The starting design is a nanobody set against a Bola-like protein from Guillardia theta.

Target: MEKKQITPGLIENKLTQALDATLVKAEDLSDGCGMKFSILIVSPRFDGMPLVERHRAVHAALEKETPDIHALTLKCLTPQQHQAATAS

Starting nanobody: EVQLQASGGGLVQAGGSLRLSCAASGSPFKIFYMAWYRQSPGKERELVAKSEGGILTYADSVKGRFTISNDAAKNTVDLQMNSLKPEDTAVYYCNAIVYRYGDDSTEYHNVWGQGTQVTVSS

Both chains are numbered sequentially, without an antibody numbering scheme. The binder's CDR3 runs along the edge of a target strand, pairing backbones at L72 and L74, while its CDR1 and CDR2 face a helix bearing H55, R56 and H59. From the binder's framework, R45 forms a salt bridge with target D68, and W112 rests on target P67. Every structure and binding outcome here is computed rather than measured.

## Mutant 1: F32N

The binder's F32, in CDR1, lies against target H55, R56 and H59 and hydrogen-bonds to R56 through its backbone. With F32N set against the starting design, the predicted advantage goes to the start. Asparagine makes no lasting contact, and binder E52 loses its salt bridge to target R56. The ring probably both covers the helix and steadies that arginine.

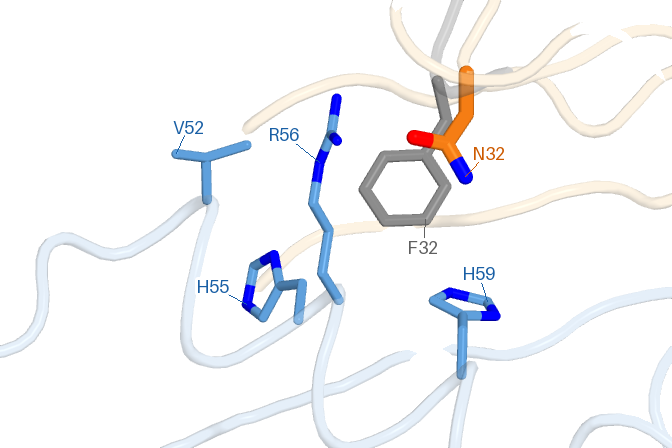
F32N beside target V52, H55, R56 and H59, with the old side chain gray, the new one orange and the target's residues blue. Throughout, dashed lines are the polar contacts of just the one model drawn; some don't hold up in repeat predictions, and the text doesn't count them.

## Mutant 2: M34R

The binder is changed by M34R, at a CDR1 position with no regular target contact. Predicted binding stays about the same, so the edit is dropped. Arginine does not engage the target either, and binder I97 loses its contact with target T66 at no evident cost.

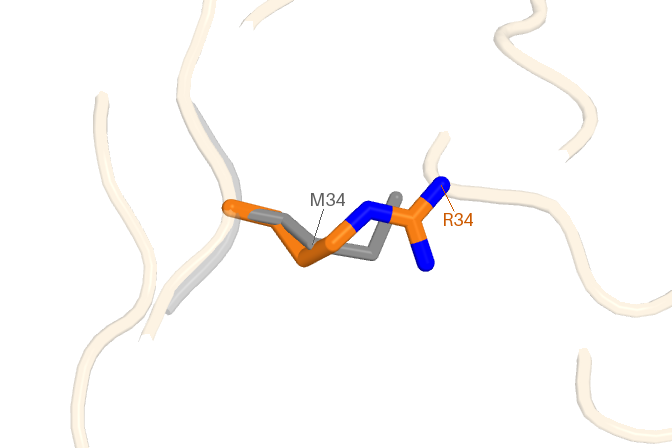
M34R, with no target residue near enough to draw.

## Mutant 3: F32A, T106L

F32A removes the ring facing the helix, while T106L replaces a CDR3 residue that leans on target H55 and pairs backbones with target L74. Modelled binding is greatly weakened relative to the start. The mutant cannot be placed reliably on the target, leaving no contacts to interpret, and the edits' effects cannot be separated.

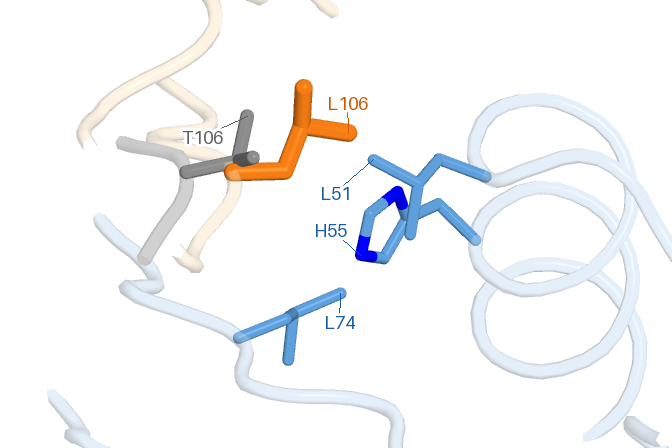
T106L near target L51, H55 and L74.

## Mutant 4: F32R, E52A, I97N, T106S

These edits replace the binder's contacts with the helix (F32), target R56 (E52), target T66 (I97) and target H55 (T106). We would expect binding to be weaker than the starting design's. Binder R32 and S106 gain hydrogen bonds to target H59 and H55, respectively. However, A52 gives up the salt bridge, N97 only grazes T66, and binder Y108 loses its packing against target L72. The new polar bonds apparently do not repay the combined losses.

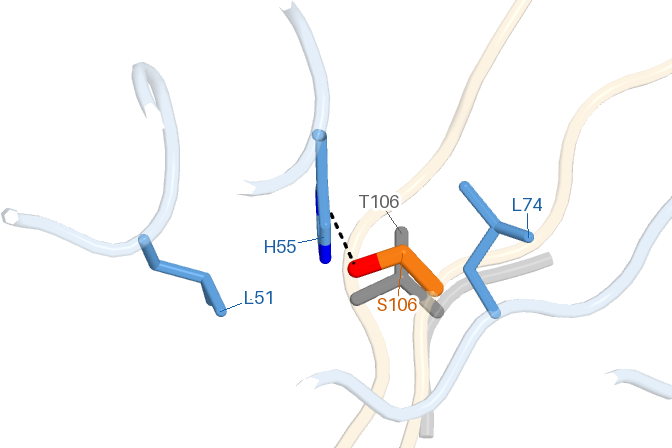
T106S near target L51, H55 and L74.

## Mutant 5: Y33R, Y99S

The binder's Y33, in CDR1, just brushes target T66, and its Y99, in CDR3, has no persistent contact. Comparing Y33R plus Y99S with the start, the predicted advantage goes to the mutant, which becomes the best design so far. R33 still only brushes T66 and S99 stays clear of the target, so the contacts do not explain the gain.

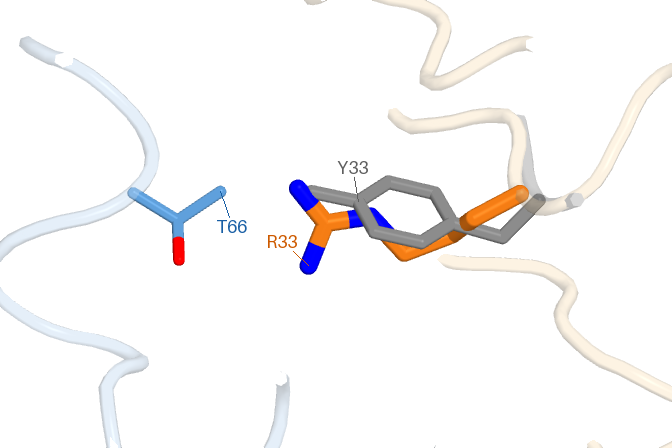
Y33R beside target T66.

## Mutant 6: Y108L

Y108L alters a CDR3 residue that nestles among target H55, H59, L72 and L74, hydrogen-bonding to H55 and pairing backbones with L72. What follows is a predicted impairment of binding. Leucine keeps the backbone bond and the L74 contact but leaves both histidines, although binder F32 gains a contact with target V52. Leucine probably covers too little of the space between helix and strand.

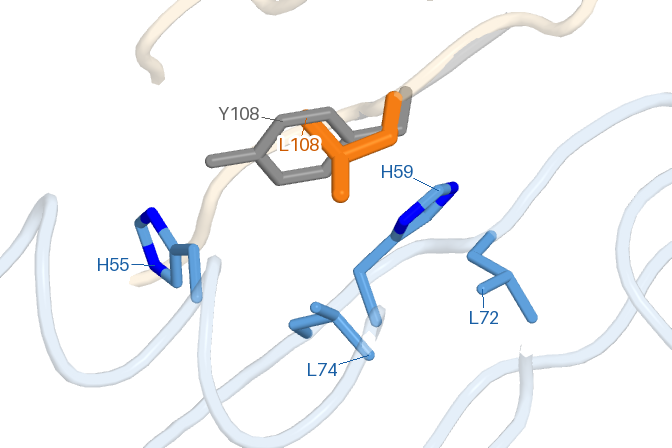
Y108L among target H55, H59, L72 and L74.

## Mutant 7: N110T

The binder's N110, in CDR3, hydrogen-bonds to the target backbone at T66, P67 and I69, and both pairs backbones with H70 and rests against it. With N110T, computed binding is weakened relative to the best design so far. Threonine loses the P67 bond and the H70 packing, and binder Y101 slips off target L51. The longer amide of asparagine seems better shaped for this turn.

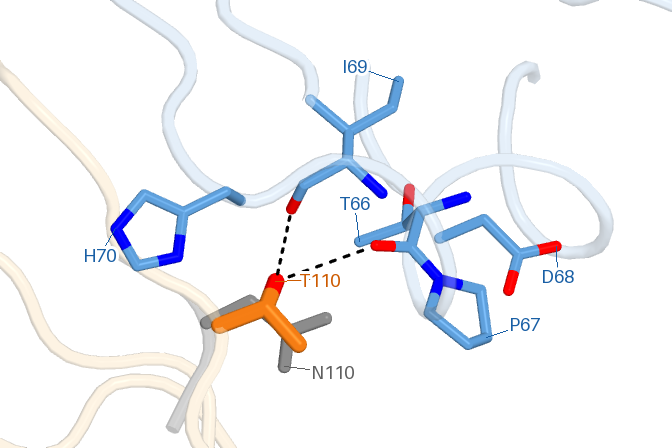
N110T beside target T66 through H70.

## Mutant 8: G53S, S105A, Y108W, N110D

Binder G53 lightly touches target R56, and binder S105 skims target T73, L74 and K75; both change along with the closely engaged Y108 and N110. Binding is expected to be far weaker than that of the best design so far. No dependable pose emerges. Aspartate cannot donate asparagine's side-chain hydrogen bonds, and tryptophan may crowd its site, but neither cause is isolated.

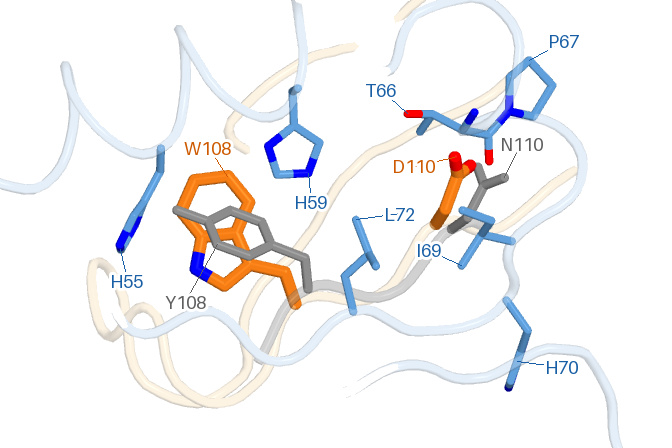
Y108W and N110D laid onto the earlier design's pose, near target H55, H59, T66, P67, I69, H70 and L72.

## Mutant 9: Y108F

Y108F removes the hydroxyl from the binder ring that lies between the target's helix and strand and hydrogen-bonds to H55. Against the best design so far, the prediction favors the mutant, and the edit is carried forward. Phenylalanine retains packing with H55, H59 and L74 and the backbone bond to L72, while losing the H55 bond and L72 packing. Taken with Y108L, this suggests that the ring matters, while the hydroxyl may not repay the cost of leaving water.

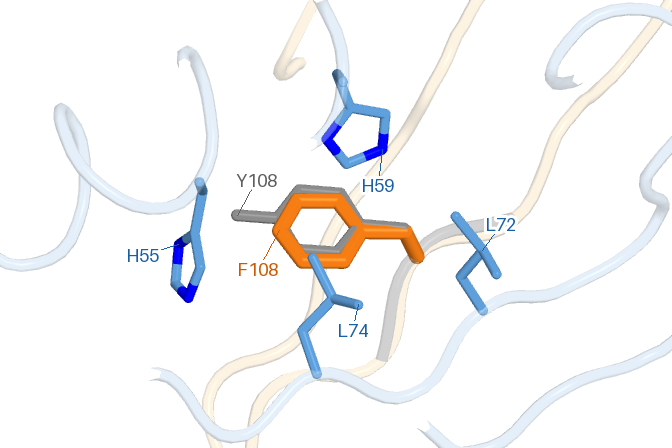
Y108F among target H55, H59, L72 and L74.

## Mutant 10: P28G, F29W, D103P, S105G

Of these binder positions, only S105 reaches the target, skimming T73, L74 and K75. The edits together bring a predicted enhancement, and all are kept. G105 still skims the strand and the others remain out of contact, but binder H109 now rests on target A71. Exchanging prolines and glycines may reshape the loops, though no single edit can be credited.

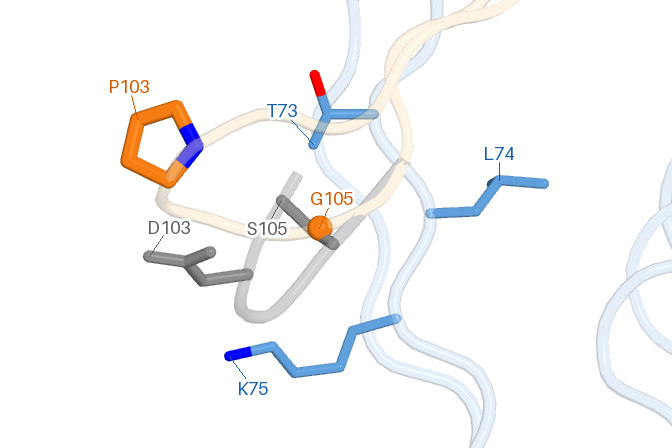
S105G and D103P near target T73, L74 and K75.

## Mutant 11: T106L, H109V

Binder T106 meets target H55 and L74, and binder H109 lies against target A71. With T106L and H109V, modelled binding is greatly weakened relative to the best design so far. Leucine preserves threonine's contacts, while valine only grazes H70 and A71. Lost packing or a poor fit for the bulkier leucine could contribute, but the contacts hardly explain so large a drop.

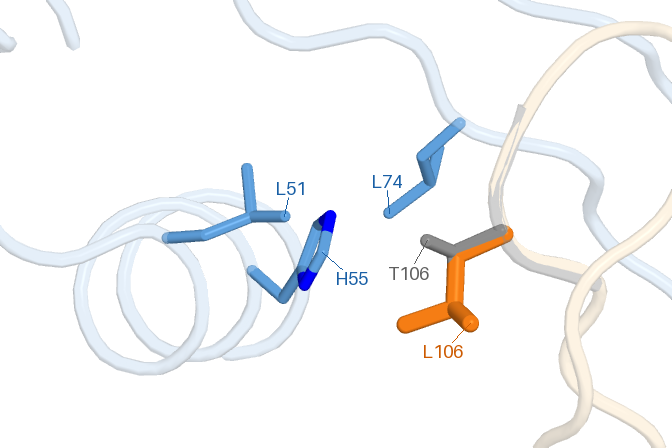
T106L beside target L51, H55 and L74.

## Mutant 12: F108L

F108L replaces the binder ring touching target H55, H59 and L74. We would expect much weaker binding than with the best design so far. Leucine again holds the strand but releases both histidines, and a new hydrogen bond from binder T106 to target H55 does not compensate. This supports the inference that the position needs to bridge strand and helix.

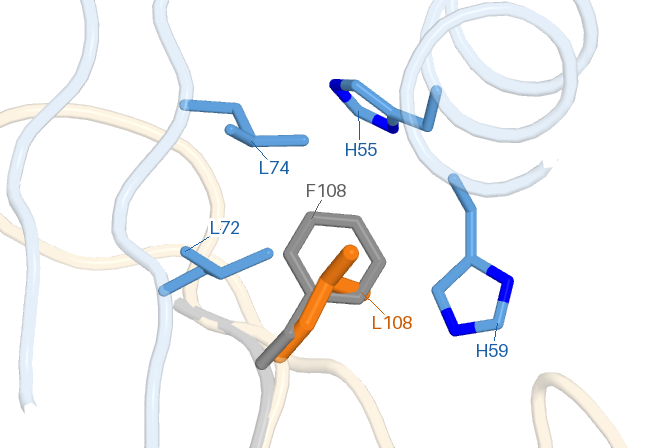
F108L among target H55, H59, L72 and L74.

## Mutant 13: E52V, T106S, E107L, F108I

These edits alter the binder's salt bridge to target R56 (E52), its contacts with target H55 (T106 and F108), and a light touch on target L72 and T73 (E107). The best design so far holds a large predicted advantage. I108 keeps phenylalanine's partners, S106 hydrogen-bonds to H55, L107 settles against T73, and binder Y101 regains target L51, but V52 scarcely reaches R56. The missing salt bridge is one plausible cause; isoleucine may also fit less closely than a flat ring.

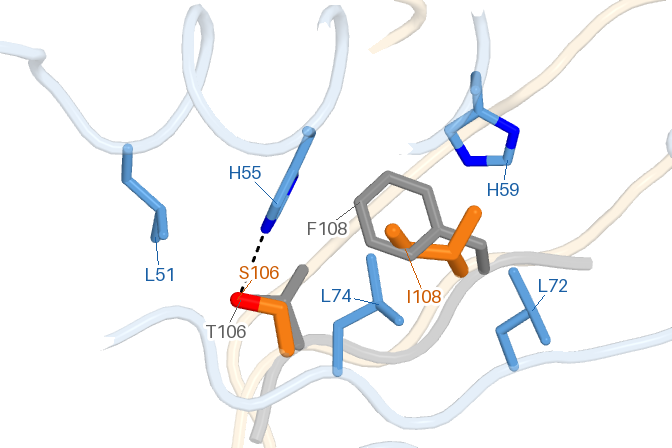
F108I and T106S near target L51, H55, H59, L72 and L74.

## Mutant 14: F32R

The binder is changed by F32R, replacing the ring against target H55, R56 and H59. The predicted result is impaired binding. Arginine merely brushes target V52. Binder Y101 gains contact with target L51, but binder E52 loses its salt bridge and binder N110 its bond to target I69. A flexible cation is probably a poor substitute for a ring beside the positively charged R56.

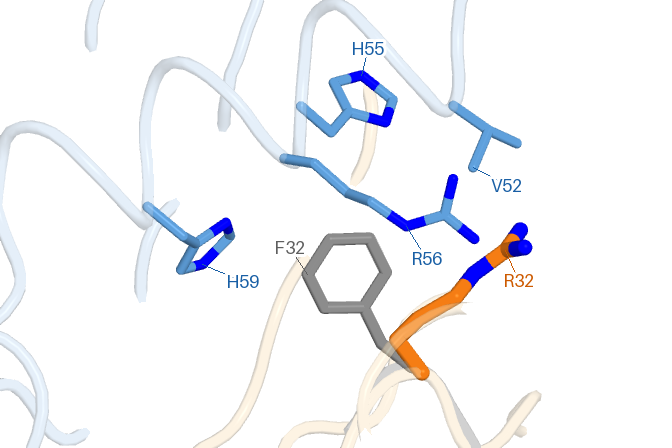
F32R near target V52, H55, R56 and H59.

## Mutant 15: Y101R, G102L

In the binder's CDR3, Y101 now only grazes target L51, and G102 has no regular contact. With Y101R and G102L, computed binding is essentially unchanged, and neither edit is kept. R101 lies against L51 and L102 brushes target T73, suggesting that extra contact at this edge is worth little.

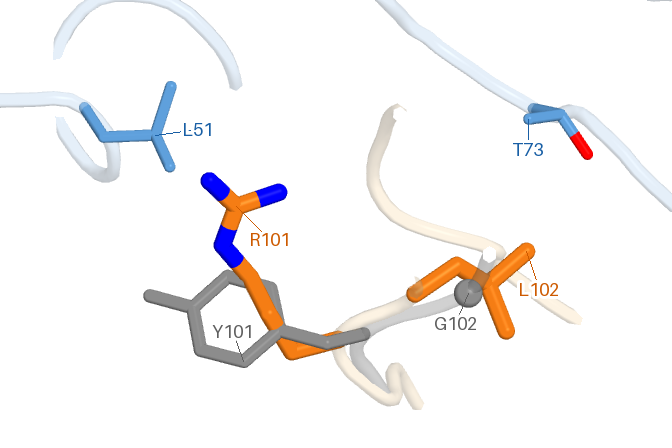
Y101R and G102L near target L51 and T73.

## Mutant 16: F32N, T106S

Binder F32 covers target H55, R56 and H59, and binder T106 also touches H55. For the F32N and T106S mutant, expected binding is far weaker than that of the best design so far. N32 disengages, and S106 retains only its backbone bond to target L74. Uncovering H55 at both positions may compound the loss seen with F32N alone, though that mutant had a different background.

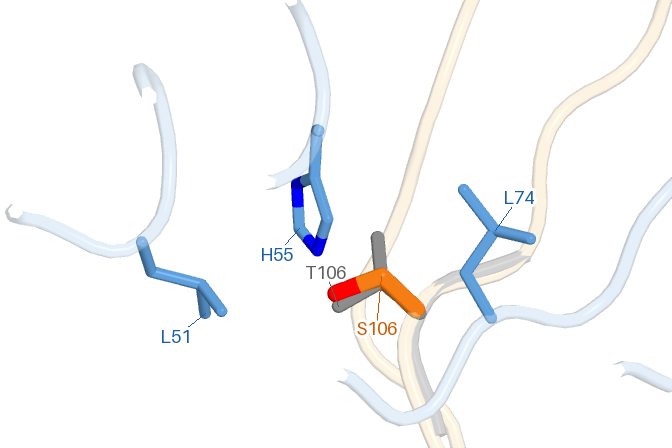
T106S near target L51, H55 and L74.

## What the target favors

The best design overall is mutant 10, carrying P28G, F29W, Y33R, Y99S, D103P, S105G and Y108F. It has a confidently modelled interface and is predicted to bind far better than the start.

Final nanobody: EVQLQASGGGLVQAGGSLRLSCAASGSGWKIFRMAWYRQSPGKERELVAKSEGGILTYADSVKGRFTISNDAAKNTVDLQMNSLKPEDTAVYYCNAIVSRYGPDGTEFHNVWGQGTQVTVSS

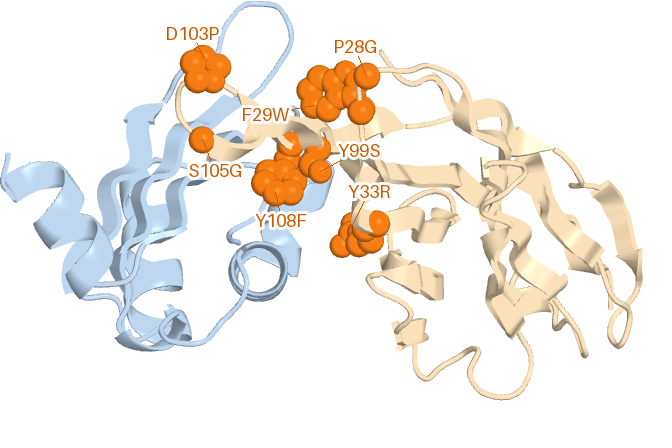
The final complex, with the target pale blue, the binder pale orange and side chains that differ from the start as orange spheres.

The predictions favor phenylalanine at binder positions 32 and 108, covering the target's H55 and H59, with F108 also reaching L74. They favor asparagine at 110, bonding to the target backbone at T66, P67 and I69, and a CDR3 backbone paired with target H70, L72 and L74.

Binder E52, opposite target R56, and T106, against target H55, look worth keeping, although neither is edited alone. Around this core, binder R45 and K50 form salt bridges with target D68 and E63, Y37 and W112 rest on target P67, I97 meets target T66, and H109 meets target A71.

The changes to avoid, on these predictions, are asparagine or arginine at binder position 32, leucine at 108 and threonine at 110. New hydrogen bonds to the target's histidines do not appear to make up for lost aromatic packing.